# Shaping an antibody against a YCII-related protein

Our target was a YCII-related domain-containing protein from an Actinomycetes bacterium. The site was a mostly helical, largely hydrophobic surface with a few charged residues.

Here is the target sequence, possibly one domain of the protein: MVVTVVLGTYTAPEADVVAGLPAHLVFLEELLADGRLLTGGRNVPGDGSVLVLHGVEPNDALAVLAPDPYVTSGVVRYEVAGAFLPGMLAPGLAEVLGDAS

And here is the starting antibody Fv: VH: DVQLQESGPSLVKPSQTLSLTCSVTGDSVALGPWSWIRKFPGNRLEYMGYVYDPRLSFYNPSLKSRISITRDTSKNQYYLDLNSVTTEDTATYYCANPQLEYWGQGTLVTVSA VL: DIVLTQSPATLSVTPGNSVSLSCRASQSVSRYFHWYQQKSHESPRLLIKFGTTLVSGIPSRFSGSGSGTDFTLSINSVETEDFGMYFCQQGLTMPMTFGGGTKLEIK

Predicted complex (target, then binder):
Amino acid sequence: MVVTVVLGTYTAPEADVVAGLPAHLVFLEELLADGRLLTGGRNVPGDGSVLVLHGVEPNDALAVLAPDPYVTSGVVRYEVAGAFLPGMLAPGLAEVLGDAS
Amino acid sequence: DVQLQESGPSLVKPSQTLSLTCSVTGDSVALGPWSWIRKFPGNRLEYMGYVYDPRLSFYNPSLKSRISITRDTSKNQYYLDLNSVTTEDTATYYCANPQLEYWGQGTLVTVSA
Amino acid sequence: DIVLTQSPATLSVTPGNSVSLSCRASQSVSRYFHWYQQKSHESPRLLIKFGTTLVSGIPSRFSGSGSGTDFTLSINSVETEDFGMYFCQQGLTMPMTFGGGTKLEIK
């Protein structure tokens, strides 16, 4: 299934990012639990985030992320950086991603 | 199977620093925001703050000049420091996991001369 | 801060009867709303998360309803172990806030 990479840019002061973080993480945990989020984290500069989605087409990614409390409160803007079909996998990732026969 | 346990002094003198430790088993304090909450006499609960990343930690504005929450991921512990305490800081202090689902047993801290 | 107002402050009930507890938020908290029970000398116990989801291990006589600003905790056929304090809590934005509590006591 497709992997879609999404970049988040903070569009609000750090105080608002901090205020909304727990609700934002609850939203992300729900995507983790249903397999649509593989991983994510704060980007290296610290002014945004990176999300790696699975089974979410690039054209659907922003709709999937629209309920994020960070989006609804105006704290983050998401944009799709790219998408790919996994062709090379580290040991153990095939099980996590699930292969369809 | 997440367990949290508060430890520290039960009596602190005014103007001193209240320091508490939360020891966590069954989950990592490096993952998600870990919280401190206190309950005053009279059943009023106050959320004090969380530690996650020094740049993403939160302190309640009512306490921000006096409060510090830190962590030691190697010990799987996190800490509360509340400076310049008064008798109004007398409360039961709780640590809690990111979802506020698992709470420690609570530790009563009395601020008294 | 989002203010949570619980009513009634005290609710007296005979075991076997049903009750409803109310919590109103000063602004929408969406689904980031939770109910806790706290008995004497115990830590808070999460009952209902996200307005309506019963936490694993909590008896099915507890249920939650509502969204946005108006939330209700219902207890069908109150049992003697249910007496104590009940708190609502919002987790949408910091600081997280709690209601003032409803004391459920025997009539």
């Amino acid at each position: 299934m497709v992997v879609t990479v999404v970049l988040g840019t903070y569009t609000a002061p750090e105080a608002d990012v901090v205020a909304g973080l727990p609700a934002h993480l609850v939203f992300l945990e729900e995507l983790l639990a249903d397999g649509r989020l593989l991983t994510g984290g704060r980007n290296v500069p610290g002014d945004g985030s990176v999300l790696v989605l699975h089974g979410v087409e690039p054209n659907d990614a922003l709709a999937v992320l629209a309920p994020d409390p960070y989006v609804t409160s105006g704290v983050v803007r998401y944009e799709v950086a790219g998408a790919f079909l996994p062709g090379m996998l580290a040991p153990g990732l095939a099980e996590v991603l699930g292969d369809a026969s | 199977d997440v367990q949290l346990q508060e430890s520290g002094p039960s009596l602190v003198k005014p103007s001193q620093t209240l320091s508490l430790t939360c020891s966590v088993t069954g989950d990592s304090v490096a993952l998600g925001p870990w919280s401190w909450i206190r309950k005053f006499p009279g059943n009023r609960l106050e959320y004090m703050g969380y530690v996650y990343d020094p740049r993403l930690s939160f302190y309640n504005p009512s306490l921000k000049s006096r409060i510090s929450i830190t962590r030691d991921t190697s010990k799987n512990q996190y800490y509360l420091d509340l400076n310049s305490v008064t008798t109004e800081d007398t409360a039961t202090y709780y640590c809690a996991n990111p979802q506020l689902e698992y709470w420690g047993q609570g530790t009563l801290v009395t601020v008294s001369a | 801060d989002i203010v949570l107002t619980q009513s009634p402050a005290t609710l007296s009930v005979t075991p076997g009867n049903s009750v409803s507890l109310s919590c109103r938020a000063s602004q929408s908290v969406s689904r980031y709303f939770h109910w806790y029970q706290q008995k004497s000398h115990e830590s808070p116990r999460l009952l209902i998360k996200f307005g309506t989801t019963l936490v694993s291990g909590i008896p099915s006589r507890f249920s939650g309803s509502g969204s946005g600003t108006d939330f209700t905790l219902s207890i069908n056929s109150v049992e003697t172990e249910d007496f104590g304090m009940y708190f609502c809590q919002q987790g949408l934005t910091m600081p997280m806030t709690f209601g003032g509590g409803t004391k459920l006591e025997i009539k």

The site centred on the target's Val18 through Glu30, joined by Arg42 on a strand and by Pro69. I'll mark antibody residues HC or LC, for heavy or light chain, so unmarked residues belong to the target. Numbering is sequential along each chain. Nothing here was measured: the structures were predicted, and every outcome reflects a model's scoring of the interface.

## The CDR3 loops and the helical face

We began with HC Q99P, LC G91F and LC M94A. HC Gln99 had hydrogen-bonded to Glu29, and LC Gly91 had grazed Ala23. LC Met94 had rested against Ala19 and Pro22, sharing a backbone hydrogen bond with Ala19.

This variant ranked higher and became the baseline. HC Pro99 now met Val26, and LC Phe91 covered Ala23 and Val26, while LC Tyr32 left Val26. LC Ala94 kept the backbone bond. Better hydrophobic coverage probably helped, though no single mutation can take the credit.

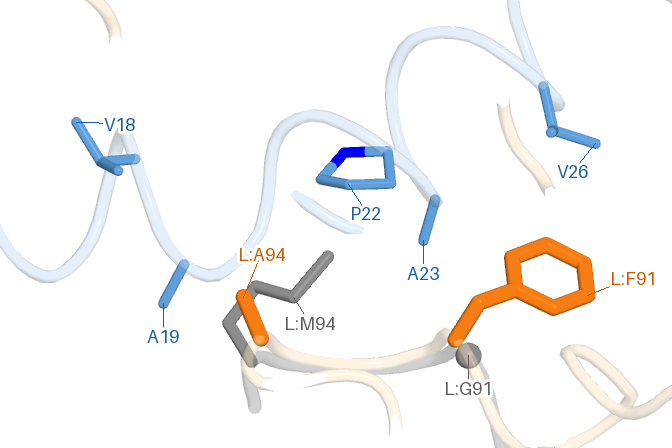
LC M94A and LC G91F beside Ala19, Ala23 and Val26, with old side chains gray, new ones orange and target residues blue. Dashes in these pictures mark polar contacts in a single prediction; the text counts only contacts that most of the models share.

Next came HC S57Y, LC T93Q and LC A94P. HC Ser57 had brushed Val18 and LC Thr93 had brushed Ala19, to which LC Ala94 was bonded. The variant ranked far lower, and the model could not place it reliably. Proline lacks a backbone NH, so it may have broken that bond.

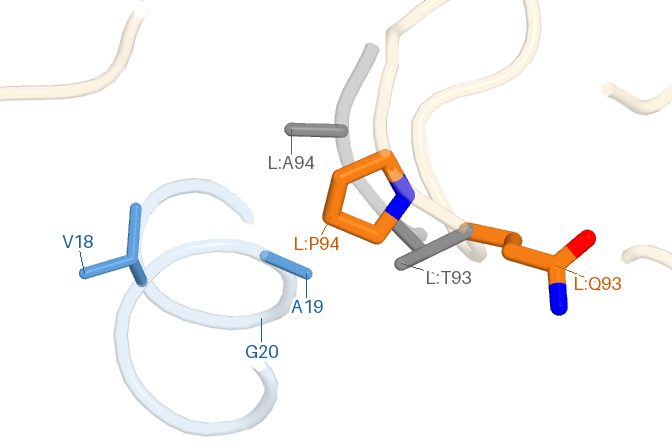
LC A94P and LC T93Q, overlaid on the baseline pose near Val18, Ala19 and Gly20.

HC P33L and HC P54K replaced one proline that lay against Leu25 and another with no lasting target contact. The pair ranked higher, and both were carried forward. HC Leu33 reached Leu21, Pro22 and Leu25, and HC Leu56 picked up Glu14. Since HC Lys54 found no steady partner, the leucine's hydrophobic reach seemed the likelier explanation.

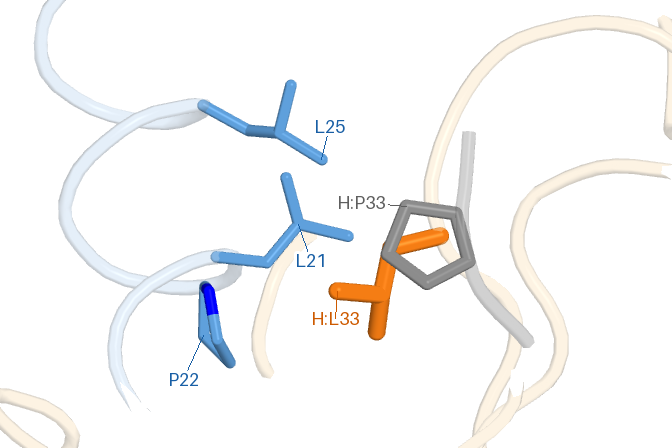
HC P33L with Leu21, Pro22 and Leu25.

HC F58W, LC F91S and LC A94I came together. HC Phe58 had covered Val18, LC Phe91 had covered Ala23 and Val26, and LC Ala94 had held Ala19. The result ranked far lower, with no dependable pose. Lost aromatic packing or crowding by the larger residues could have contributed.

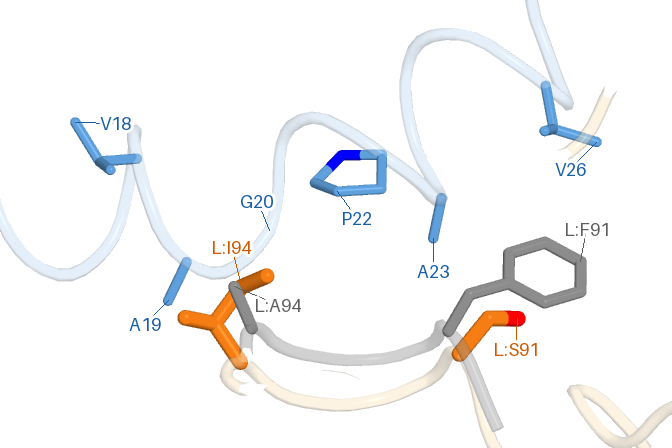
LC A94I and LC F91S, superimposed on the baseline pose by Ala19, Ala23 and Val26.

HC F58A and LC R31K changed the ring on Val18 and the arginine salt-bridged to Glu30. This variant ranked far below the baseline. LC Lys31 preserved the bridge, whereas HC Ala58 hardly reached Val18, which pointed to the missing ring as the main cost.

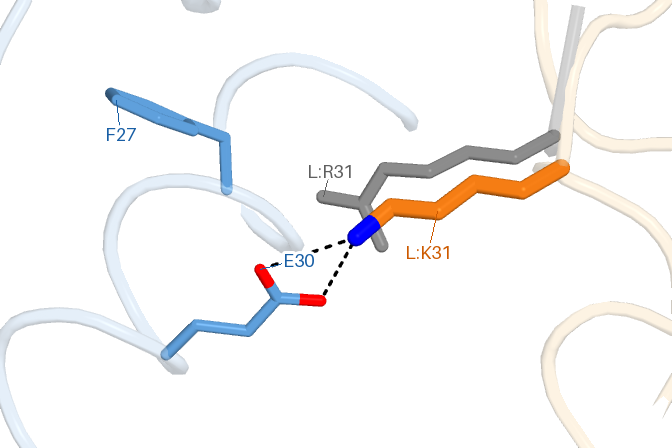
LC R31K near Phe27 and Glu30.

## CDR-H2 around Leu21 and Pro22

HC Tyr50 had hydrogen-bonded to the Val18 backbone while leaning on Leu21 and Pro22, and LC Thr93 had only skimmed Ala19. With HC Y50D and LC T93N, the design ranked far lower. HC Asp50 made no stable contact, HC Leu33 lost Pro22, and LC Asn93 stayed peripheral. A short, charged side chain probably suited this nonpolar patch poorly.

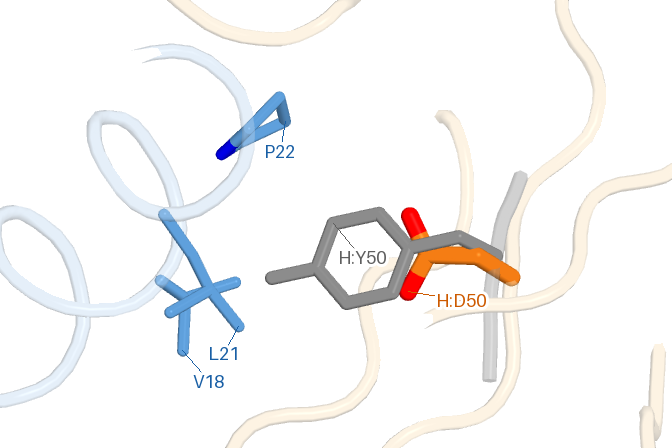
HC Y50D beside Val18, Leu21 and Pro22.

HC Y50W and HC Y52V altered that same tyrosine and its neighbour on Leu21 and Leu25. Together they ranked lower. HC Trp50 packed against Val18, Leu21 and Pro22 without the hydrogen bond, HC Val52 scarcely met Leu21, and a salt bridge from HC Asp53 to Arg42 disappeared. Any of these losses might have mattered.

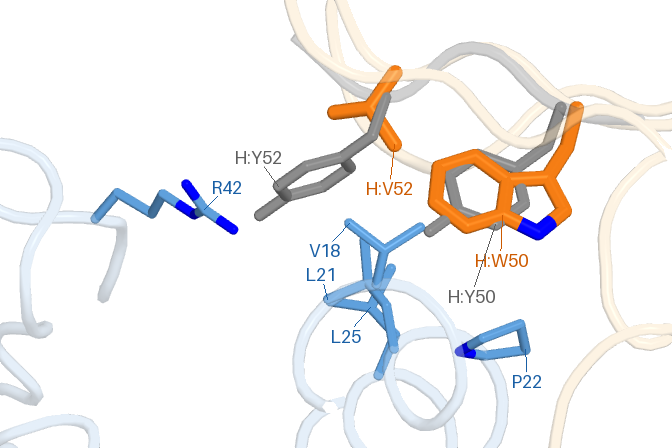
HC Y50W and HC Y52V among Val18, Leu21, Pro22, Leu25 and Arg42.

Another variant combined HC Y50L, at the tyrosine bonded to Val18, with HC P98N, at a proline that had grazed Glu29. It ranked much lower. HC Leu50 retained only Pro22, and HC Asn98 lightly touched Pro22 and Leu25. HC Phe58 lost Val18 and HC Asp53 lost Arg42, suggesting that CDR-H2 had loosened.

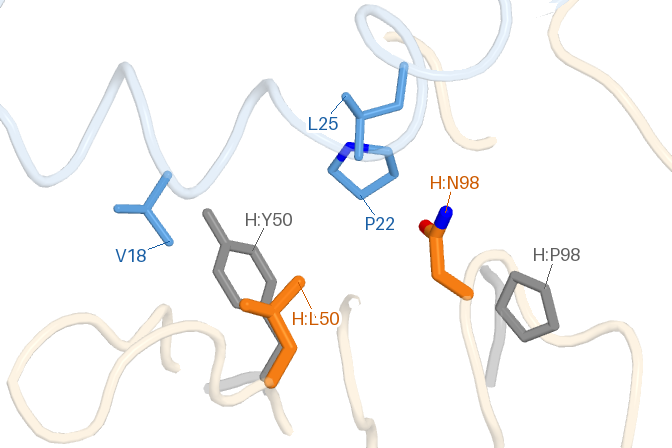
HC Y50L and HC P98N near Val18, Pro22 and Leu25, with the baseline antibody overlaid on the new pose.

HC Y50R changed only the tyrosine spanning Val18, Leu21 and Pro22. That variant ranked far lower and yielded no trustworthy pose. A flexible, charged side chain was presumably a poor substitute for the ring.

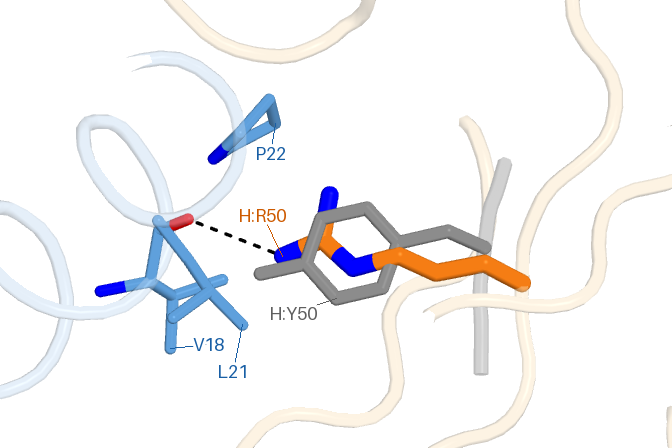
HC Y50R with Val18, Leu21 and Pro22.

## Across the site, from Ala19 to Arg42

HC R55N and LC A94L replaced residues that had hydrogen-bonded to the backbones of Val44 and Ala19, respectively. The combination ranked lower. HC Asn55 merely brushed Glu14 and Arg42, while LC Leu94 lay against Val18 and Ala19. Both bonds were gone, and the added packing apparently did not compensate.

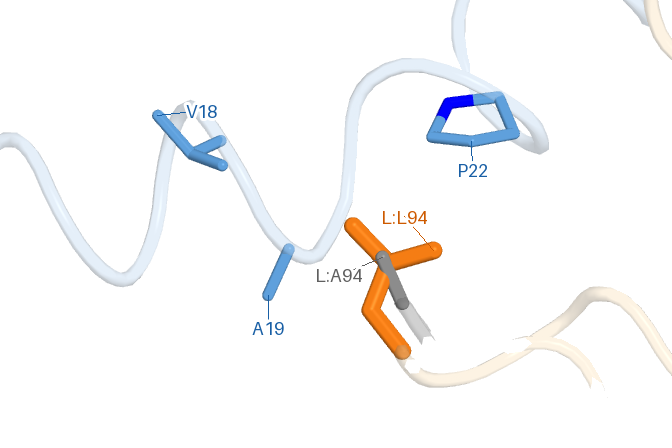
LC A94L beside Val18, Ala19 and Pro22.

HC Y50N put a small amide in place of the ring on Leu21 and Pro22 and its bond to Val18. It ranked lower. HC Asn50 had no persistent contact, again suggesting that tyrosine's reach and hydroxyl mattered. The contacts did not explain why the drop was milder than with arginine.

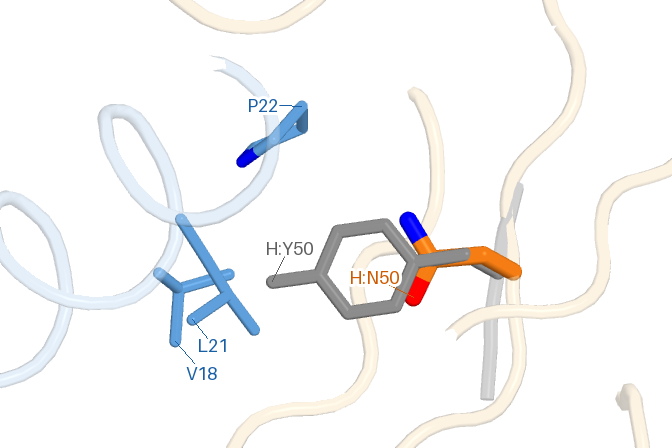
HC Y50N near Val18, Leu21 and Pro22.

With LC F91N, the ring covering Ala23 and Val26 was exchanged on its own. The design ranked far lower, and no convincing pose emerged. This isolated the position's importance, most likely as hydrophobic cover for the helix.

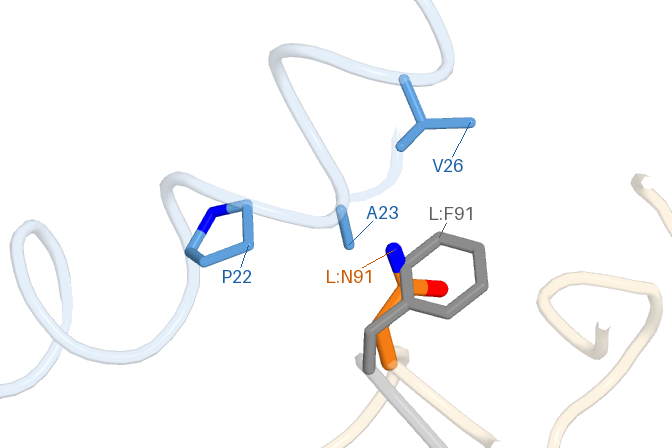
LC F91N with Pro22, Ala23 and Val26.

LC L92D replaced a leucine in light contact with Ala19, Gly20, Ala23 and Pro69. The variant ranked below the baseline. LC Asp92 only grazed Ala19, although LC Phe91 gained Pro22 and HC Leu56 gained Val18. Placing a charge beside nonpolar surface may have outweighed those gains.

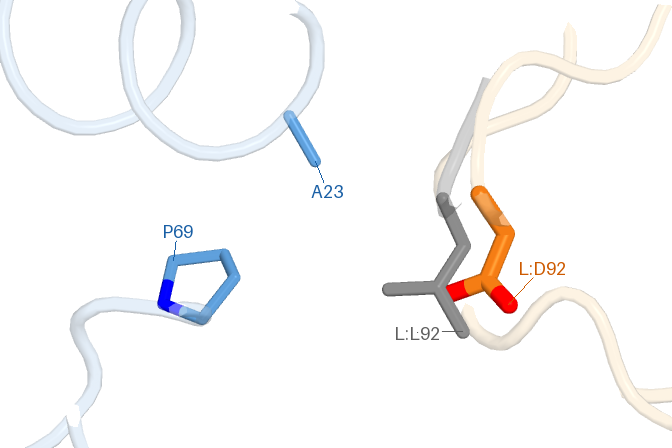
LC L92D near Ala23 and Pro69.

HC Y50L then appeared with HC R55F, changing the residues bonded to the Val18 and Val44 backbones. This pairing ranked far lower. HC Leu50 had no steady partner, HC Phe55 just skimmed Glu14 and Arg42, and LC Phe91 shifted from Ala23 to Pro22. Losing the tyrosine probably contributed, though the two effects could not be separated.

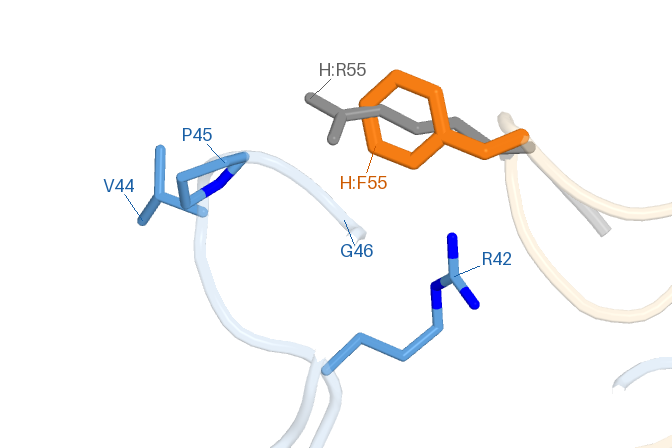
HC R55F beside Arg42, Val44, Pro45 and Gly46.

## Around Leu25 and Pro69

HC Y52L and LC T93S changed the ring on Leu21 and Leu25 and the threonine at the fringe of Ala19. They ranked much lower. HC Leu52 kept Leu21 but lost Leu25, and the HC Asp53 bridge to Arg42 vanished, while LC Ser93 behaved much as before. As with valine, removing the ring may have unsettled the loop.

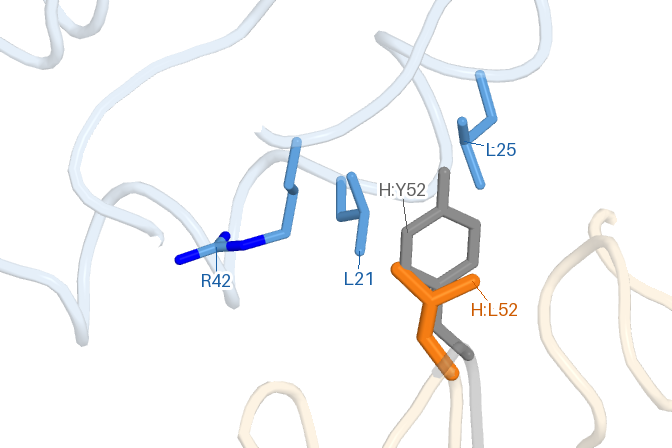
HC Y52L with Leu21, Leu25 and Arg42.

LC Y32R replaced a tyrosine resting on Ala23 and Pro69, and the variant ranked lower. LC Arg32 held only Pro69, although HC Arg55 gained a hydrogen bond to the Pro45 backbone. A flat ring probably covered these small nonpolar residues better.

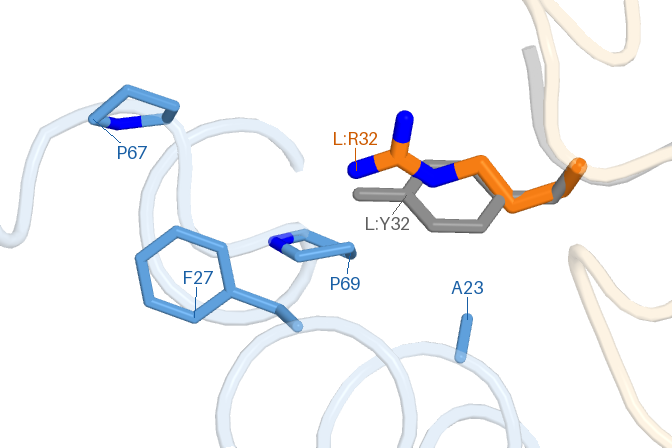
LC Y32R among Ala23, Phe27, Pro67 and Pro69.

HC P98N was also tried alone, at the proline that had only just reached Glu29. It ranked far higher and became the baseline. HC Asn98 packed against Pro22 and hydrogen-bonded to its backbone, which likely outweighed LC Phe91 losing Ala23. Notice that this bond was absent when HC Y50L accompanied it: a damaging partner had apparently masked a useful mutation.

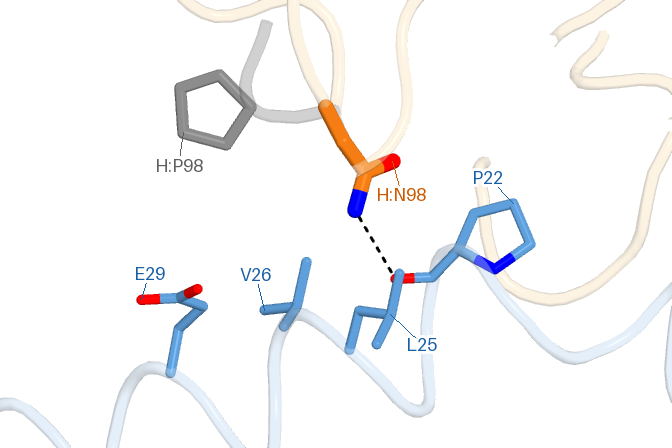
HC P98N beside Pro22, Leu25, Val26 and Glu29.

## The whole interface

That variant was the best overall and ranked far higher than the start, with a confidently predicted interface. It carried HC P33L, P54K, P98N and Q99P, together with LC G91F and M94A.

Here is its sequence: VH: DVQLQESGPSLVKPSQTLSLTCSVTGDSVALGLWSWIRKFPGNRLEYMGYVYDKRLSFYNPSLKSRISITRDTSKNQYYLDLNSVTTEDTATYYCANNPLEYWGQGTLVTVSA VL: DIVLTQSPATLSVTPGNSVSLSCRASQSVSRYFHWYQQKSHESPRLLIKFGTTLVSGIPSRFSGSGSGTDFTLSINSVETEDFGMYFCQQFLTAPMTFGGGTKLEIK

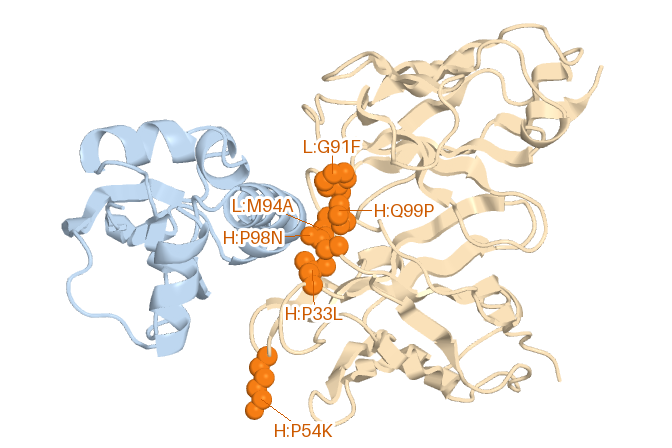
The final complex, with the target pale blue, the antibody pale orange and side chains that differ from the start as orange spheres.

So what did this target want? The predictions favored hydrophobic cover from Val18 to Val26, secured by hydrogen bonds to the target's backbone. Single mutations made the clearest case for HC Tyr50, with its ring and hydroxyl, for the amide of HC Asn98, and for the rings of LC Phe91 and LC Tyr32.

Combined mutations gave less direct support to aromatic HC Tyr52 and HC Phe58, nonpolar HC Leu33 and HC Pro99, and small LC Ala94 with its backbone bond. Salt bridges from HC Asp53 to Arg42 and LC Arg31 to Glu30 completed the modelled interface, though neither was tested alone.

The predictions disfavored shrinking the contacting aromatics, giving up backbone hydrogen bonds for bulk, and putting charge beside nonpolar surface at HC position 50 or LC positions 32 and 92.